# Mutating a Nanobody Against a DUF3299 Domain-Containing Protein

The target is a DUF3299 domain-containing protein from Acetobacteraceae.

Target sequence: MTARMAAMFGLVLVAAGAAAAQEGELWEPATTTAMAITGRVTFAPDRITFGNRASLPLEPAGEIPNFRAEGQRVTAALYRVTEPANPVLLRGSRLCAQGRPVRAIVVWQPPPIGAAPPGPSRAMAAFSSQTTPQEAEAAGSCGTFHYEVPQPRGPR

Starting nanobody, numbered sequentially along the chain: QVQLQESGGGLVQPGGSLRLSCTASESNIEIIFMGWYRQISGKERELVARIFNAGSQIDYSDSVKGRFTITRDNTKNTVYLQMNSLKRGDTAVYYCNALIFYSERYRDIWGQGTQVTVSS

The two are predicted to dock like this:
């Protein structure tokens, strides 16, 4: 019954957004793409902040049921970038091609692969189109980035 | 359709040396980094060395620092891994890996792997 804990996916982010805009969910890079381009991400429903402190303002724009990512179907969260931009990130990189502002970010939790990490996984895709995408590689996709949410250490 | 073409693996005695090379097949790509991972039998694939094009940052795993050297030839989209003072524990399949920006998106690409065996 409580398995609708999409809460940890969407509701946790919503709950954190109001009280802890500066304390959004911390995403550690899980792939070399995320490490090289974005670094550590702080994600809140109203703002995503990248490892070099560049940020994009966001507005939640609903869910995408059956969003296709990496051969799987997931419920993803759609965020519109309220001030579209394509800021410089780590090592002079950007999320999208030069001249293509980021207009939307889609976030999902990838299914586990092999040995499950200790904490939840996060993935995002950035888009230069505001058309609601049905898959991570839809038109206007700039790439997909993977992360893990750190778990608190147990007592010692 | 960008492919990584690897060469240089083989059999070598402990204390010996090998040089791996890896070339990206397309000339009109933006390379973010190129490098090498390895998979030791029974273990997860791990970083060996990586060189970034911007800023020339180089990452090495602790297990290879001082013994392995990665270098880049940007005129050929090629990286080399000079592996010196090889040990039995370096026996693995070595995979070239690159992050590129091609056809308007980031792509993480891998070679097919080349076996390095350190054995007497």
């Amino acid at each position: 019954m409580t398995a609708r804990m999409a809460a940890m996916f969407g509701l946790v982010l919503v709950a954190a957004g109001a009280a802890a805009a500066q304390e959004g969910e911390l995403w550690e890079p899980a792939t070399t793409t995320a490490m090289a381009i974005t670094g550590r991400v702080t994600f809140a429903p109203d703002r995503i902040t990248f490892g070099n402190r560049a940020s994009l303002p966001l507005e939640p724009a609903g869910e995408i049921p059956n969003f296709r990512a990496e051969g799987q179907r997931v419920t993803a969260a759609l965020y519109r970038v309220t001030e579209p931009a394509n800021p410089v990130l780590l090592r002079g990189s950007r999320l999208c091609a030069q001249g293509r502002p980021v207009r939307a970010i889609v976030v999902w939790q990838p299914p586990p692969i092999g040995a499950a990490p200790p904490g939840p996984s996060r993935a995002m895709a950035a888009f230069s189109s505001q058309t609601t995408p049905q898959e991570a590689e839809a038109a206007g996709s700039c790439g997909t980035f993977h992360y893990e949410v750190p778990q608190p250490r147990g007592p010692r | 359709q960008v492919q990584l073409q690897e060469s240089g693996g083989g059999l070598v005695q402990p204390g010996g040396s090998l040089r791996l090379s890896c070339t990206a097949s397309e000339s009109n790509i933006e390379i973010i980094f190129m490098g090498w991972y390895r998979q030791i039998s029974g273990k997860e694939r791990e970083l060996v060395a990586r060189i970034f094009n911007a800023g020339s940052q180089i990452d090495y795993s602790d297990s290879v620092k001082g013994r392995f050297t990665i270098t880049r030839d940007n005129t050929k989209n090629t990286v080399y891994l000079q592996m010196n003072s090889l040990k039995r524990g370096d026996t693995a399949v070595y995979y070239c890996n690159a992050l590129i920006f091609y056809s308007e998106r980031y792509r993480d690409i891998w070679g097919q792997g080349t076996q390095v065996t350190v054995s007497s």

All structures and binding outcomes here are computed predictions, not measurements.

## Step 1: Aspartate 108 to tryptophan

Were the binder to change aspartate 108 to tryptophan, the predicted result would be a loss of binding. Asp108, in CDR3, only grazes the target's Thr32 and Thr33. The variant cannot be placed on the target reliably, so its contacts are unknown. The bulky indole may not fit beside these threonines, and the starting design remains the parent sequence.

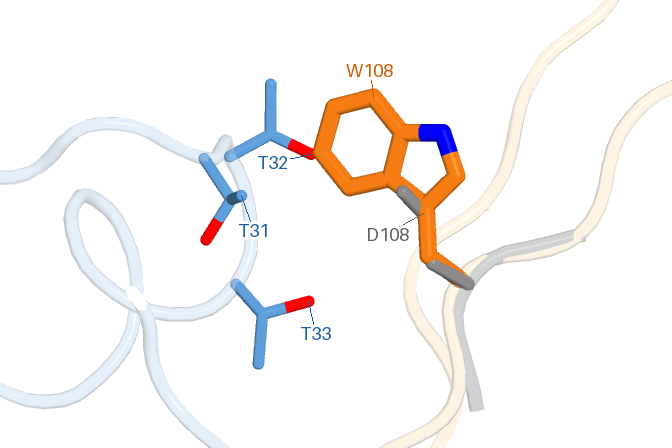
Aspartate 108 (gray) to tryptophan (orange), with the variant overlaid on the earlier pose beside target Thr31, Thr32 and Thr33 (blue). These views use one predicted model apiece and draw its polar contacts as dashes; a bond that most other predictions lack is treated as absent in the text.

## Step 2: Phenylalanine 33 to leucine

For phenylalanine 33 to leucine, predicted binding to the target is much higher. In CDR1, Phe33 rests against Thr32 and Ala36 of a target helix, while leucine keeps only Thr32. Elsewhere, binder Tyr37 gains a hydrogen bond to target Thr32, and binder Tyr106 gains a backbone-to-backbone hydrogen bond with target Cys142. A smaller hydrophobic side chain may let the surrounding surfaces settle together. Leu33 joins the parent sequence.

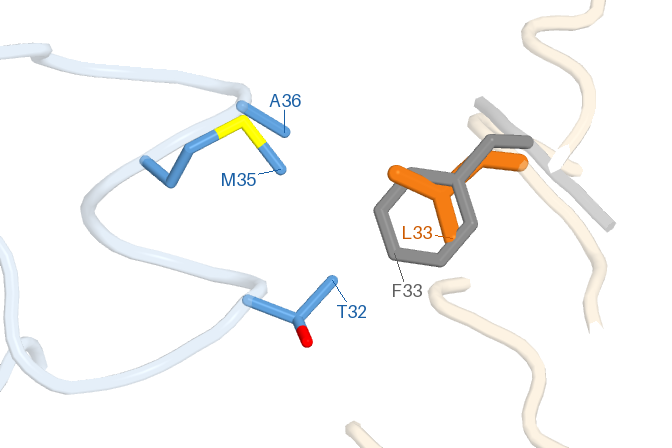
Phenylalanine 33 to leucine, beside target Thr32, Met35 and Ala36.

## Step 3: Glutamine 57 to aspartate

With glutamine 57 changed to aspartate, the binder is predicted to rank above the parent sequence. Gln57, in CDR2, forms a hydrogen bond with Arg91 in a target loop. Aspartate turns this into a salt bridge, and the added attraction between opposite charges probably explains the gain. Asp57 is carried forward.

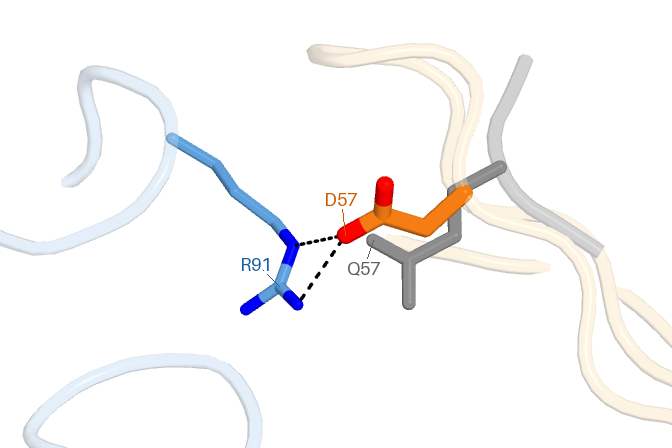
Glutamine 57 to aspartate, beside target Arg91.

## Step 4: Isoleucine 32 to leucine

Once isoleucine 32 is mutated to leucine, affinity is expected to be much lower. Ile32, in CDR1, lightly brushes the target's Ala36 and Ile37, and leucine makes similarly faint contact with target Ile37 and Ser93. So small a shift does not explain so large a loss. The parent sequence keeps Ile32.

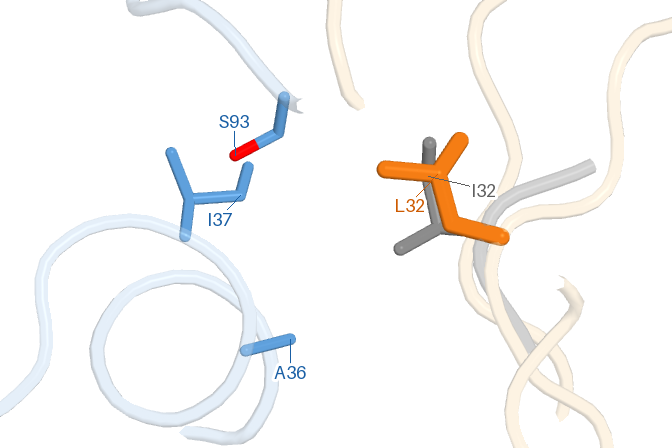
Isoleucine 32 to leucine, near target Ala36, Ile37 and Ser93.

## Step 5: Phenylalanine 52 to methionine

Introduced into this binder, phenylalanine 52 to methionine is a large setback for predicted binding. The Phe52 ring in CDR2 lies against Met35 and Ala36 of the target helix and also against target Arg91. Methionine retains only the arginine contact. Although hydrophobic, its narrow, flexible chain seems unable to span helix and loop as a broad ring does. Phe52 stays.

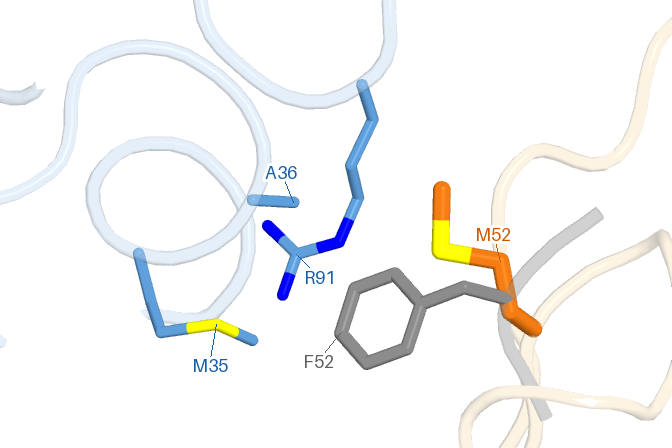
Phenylalanine 52 to methionine, with target Met35, Ala36 and Arg91.

## Step 6: Isoleucine 32 to valine and arginine 50 to leucine

Were the binder to take on both isoleucine 32 to valine and arginine 50 to leucine, the result would be a large predicted loss of binding. Valine gives up the faint contacts of Ile32 with target Ala36 and Ile37. In CDR2, Arg50 leans on target Met35, whereas leucine only skims Met35 and Thr32.

The neighbors also shift. Binder Phe52 loses target Met35, which binder Leu47 now contacts. Binder Leu33 reaches target Ala36, and binder Tyr37 forms a hydrogen bond to the backbone of target Thr32. These gains evidently do not compensate, but the loss cannot be assigned to either mutation alone. Neither is kept.

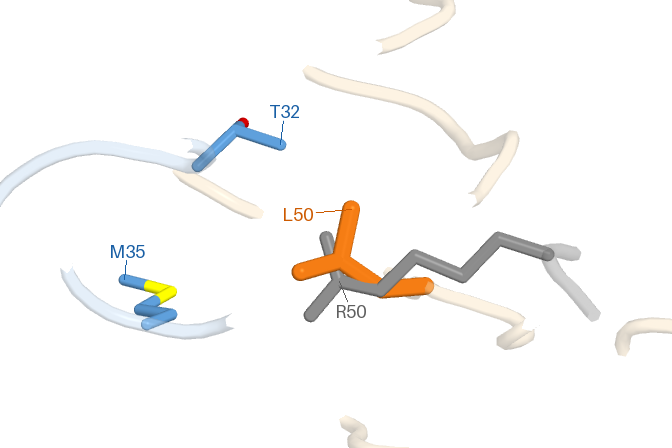
Arginine 50 to leucine, beside target Thr32 and Met35.

## Step 7: Isoleucine 32 to tryptophan

For isoleucine 32 to tryptophan, computed binding is lower. Tryptophan sits firmly against the target's Ile37 and Ser93, where isoleucine only grazes Ala36 and Ile37. More contact therefore need not make a better design. Taken with the leucine result, this suggests that isoleucine's shape may support the CDR1 loop, though the contacts cannot establish that. Ile32 is retained.

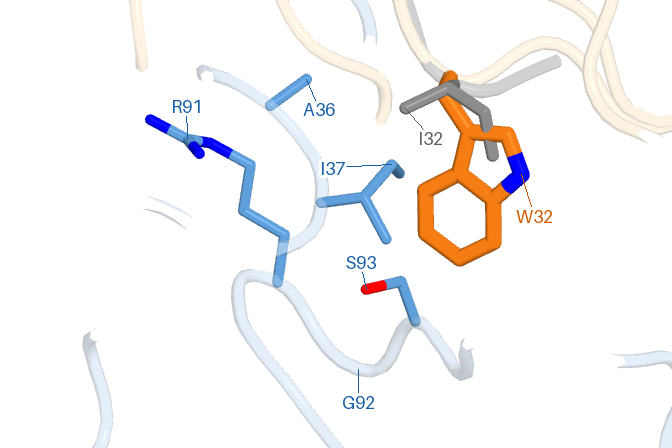
Isoleucine 32 to tryptophan, among target Ala36, Ile37, Arg91, Gly92 and Ser93.

## Step 8: Asparagine 53 to threonine and aspartate 108 to glutamate

With asparagine 53 changed to threonine and aspartate 108 to glutamate, the binder is expected to outrank the parent sequence. Position 53, in CDR2, has no lasting target contact before or after. Asp108 has none in the current parent either, but Glu108 rests against target Thr32 and forms hydrogen bonds with the backbone and side chain of target Thr33.

Glutamate's extra methylene plausibly brings the carboxylate within reach of these donors, without the bulk of tryptophan. Neither mutation is tested alone, however, so the gain belongs to the pair. Both enter the parent sequence.

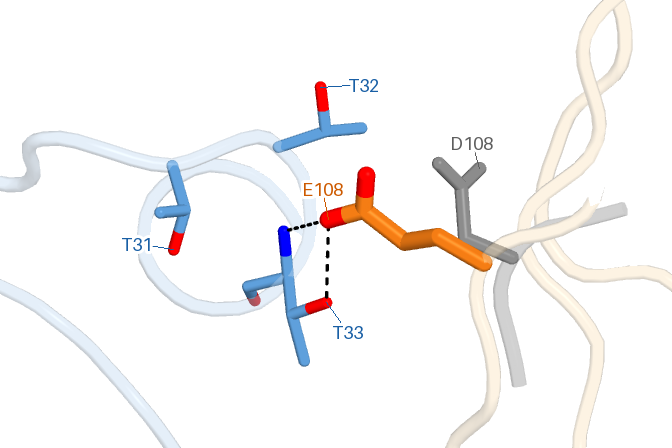
Aspartate 108 to glutamate, beside target Thr31, Thr32 and Thr33.

## Step 9: Glycine 55 to aspartate

Once glycine 55 is mutated to aspartate, predicted affinity is higher. Gly55, in CDR2, makes no stable contact with the target. Aspartate forms a salt bridge with target Arg91, already the partner of binder Asp57. An arginine's guanidinium group can engage carboxylates along different edges, which may be why further negative charge helps. Asp55 is carried forward.

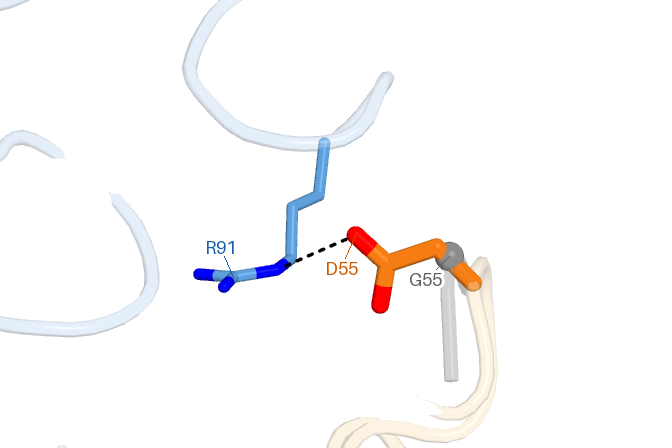
Glycine 55 to aspartate, beside target Arg91.

## Step 10: Phenylalanine 52 to glycine

In this binder, phenylalanine 52 to glycine is a major setback for modelled binding. Removing the ring erases its contacts with target Met35, Ala36 and Arg91. Binder Asp55 also loses its salt bridge, and binder Glu108 loses its hold on target Thr32, although binder Leu33 picks up target Ala36. Together with the methionine result, this suggests that the ring anchors the interface and helps position other contacts. Phe52 remains.

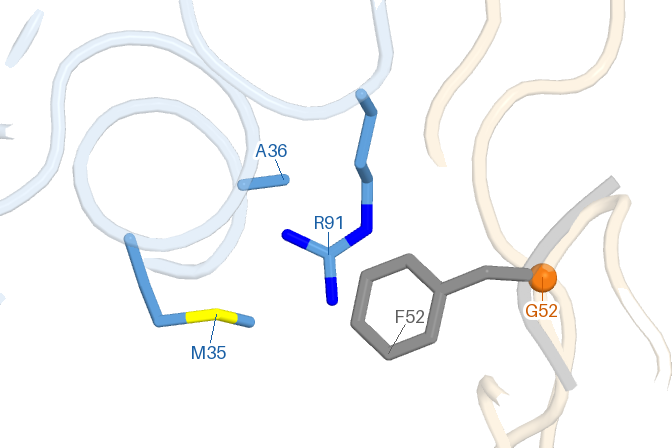
Phenylalanine 52 to glycine, with target Met35, Ala36 and Arg91.

## Step 11: Aspartate 55 to tyrosine

Were the binder to change aspartate 55 to tyrosine, binding would be expected to fall. Tyrosine lies against target Arg91 but cannot form the salt bridge that aspartate makes. Since aspartate outperforms both tiny glycine and bulky tyrosine, charge appears to matter more here than size. The parent sequence keeps Asp55.

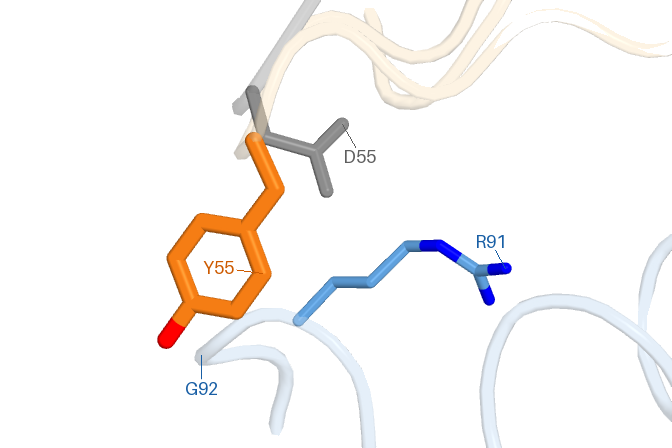
Aspartate 55 to tyrosine, near target Arg91 and Gly92.

## Step 12: Tyrosine 106 to asparagine

For tyrosine 106 to asparagine, predicted binding is far lower. Tyr106, in CDR3, nestles among the target's Thr33, Ile37, Leu95 and Phe145 and forms hydrogen bonds with the backbone of target Arg94 and Cys142. Asparagine preserves the backbone pairing with Cys142 and adds a hydrogen bond there, but loses the rest.

Binder Asp55 also loses its salt bridge, and Glu108 its hydrogen bonds to the target backbone. New packing by binder Asp57 against target Arg91, and binder Phe101 against target Leu95, does not make up the difference. A small polar amide probably leaves this largely hydrophobic pocket unfilled. Tyr106 stays.

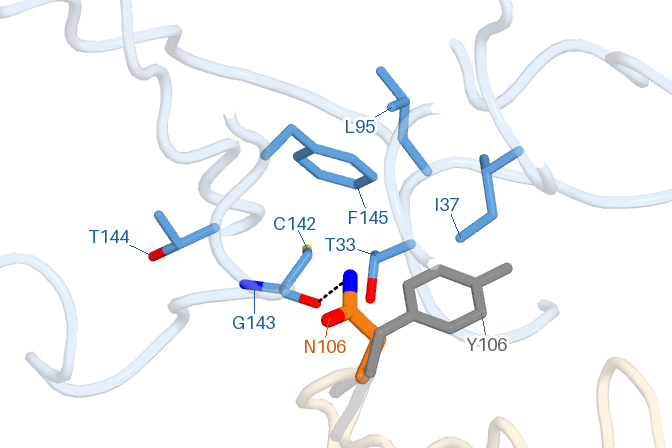
Tyrosine 106 to asparagine, among target residues including Thr33, Ile37, Leu95, Cys142 and Phe145.

## Step 13: Glutamate 104 to leucine

With glutamate 104 changed to leucine, the binder is predicted to rank about level with the parent sequence. Glu104, in CDR3, both lies along target Arg100 and forms a salt bridge with it. Leucine keeps the packing without the charge, while binder Asp55 gains packing against target Arg91. This salt bridge may contribute little, perhaps because its attraction is offset by the cost of shedding water. With no clear gain, Glu104 is kept.

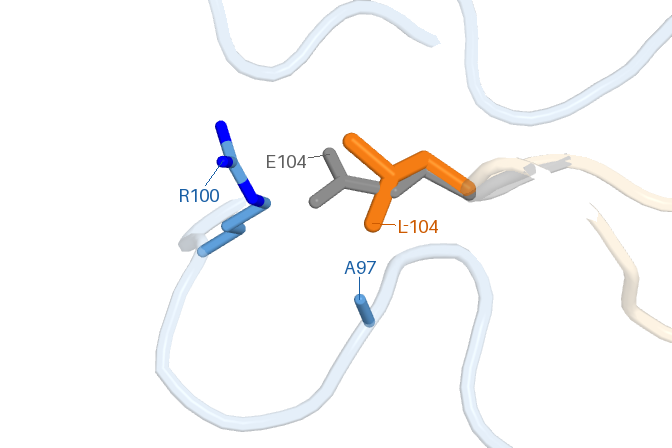
Glutamate 104 to leucine, near target Ala97 and Arg100.

## Step 14: Arginine 50 to serine

Once arginine 50 is mutated to serine, affinity is predicted to be lower. The long arginine side chain reaches target Met35, while serine makes no lasting contact. Binder Phe101 also loses target Cys96, although binder Asp57 gains packing against target Arg91. Reach seems to be what matters, which also fits leucine's faint contact in step 6. Arg50 remains.

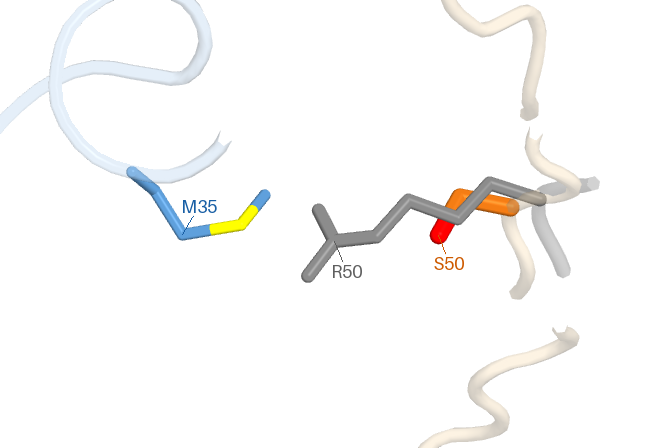
Arginine 50 to serine, beside target Met35.

## Step 15: Leucine 33 to glutamate

Introduced into this binder, leucine 33 to glutamate is a large setback for computed binding. Both side chains rest against target Thr32, and binder Arg50 gains a hydrogen bond to that threonine. However, binder Leu99 loses target Ile37, and binder Glu108 loses its packing and backbone hydrogen bond with Thr32. A charge in this snug site is probably costly to bury and may displace its neighbors. Leu33 is retained.

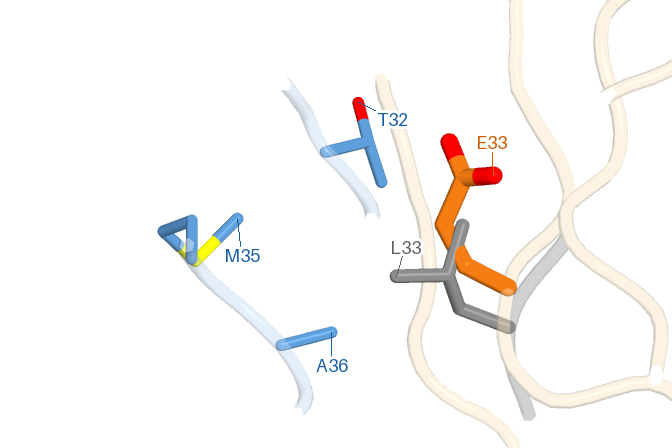
Leucine 33 to glutamate, beside target Thr32, Met35 and Ala36.

## The final design

The best design overall is the parent sequence established in step 9: QVQLQESGGGLVQPGGSLRLSCTASESNIEIILMGWYRQISGKERELVARIFTADSDIDYSDSVKGRFTITRDNTKNTVYLQMNSLKRGDTAVYYCNALIFYSERYREIWGQGTQVTVSS

It carries phenylalanine 33 to leucine, asparagine 53 to threonine, glycine 55 to aspartate, glutamine 57 to aspartate and aspartate 108 to glutamate. Its predicted binding is far better than that of the starting nanobody, and its interface is modelled with confidence.

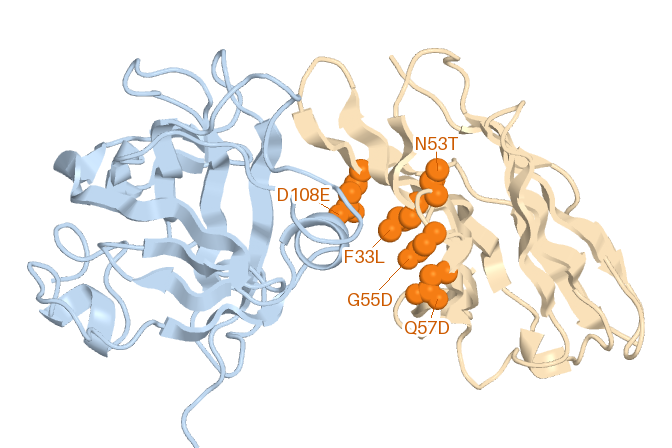
The whole final complex, with the target in pale blue, the binder in pale orange and the side chains that differ from the start as orange spheres.

## What this target wants from a binder

The predictions favor aromatic anchors at binder positions 52 and 106. Phe52 spans the target's Met35, Ala36 and Arg91, while Tyr106 fills the pocket lined by target Thr33, Ile37, Leu95 and Phe145. Along the target helix, they favor a compact hydrophobic leucine at binder position 33, a long arginine at 50 and isoleucine at 32, despite its sparse contacts. Binder Leu99, Phe101 and Arg105 also line the interface, but no step tests them.

Acidic side chains are favored at binder positions 55 and 57, facing target Arg91. Glutamate at binder position 108 reaches target Thr32 and Thr33 and is favored in combination with binder Thr53. Charge appears optional at binder position 104, where leucine does about as well.

The predictions argue against replacing either anchor with a smaller, nonaromatic residue, cutting back Arg50, or exchanging Ile32 for leucine or tryptophan. They also disfavor phenylalanine or glutamate at binder position 33, tyrosine at 55 and tryptophan at 108.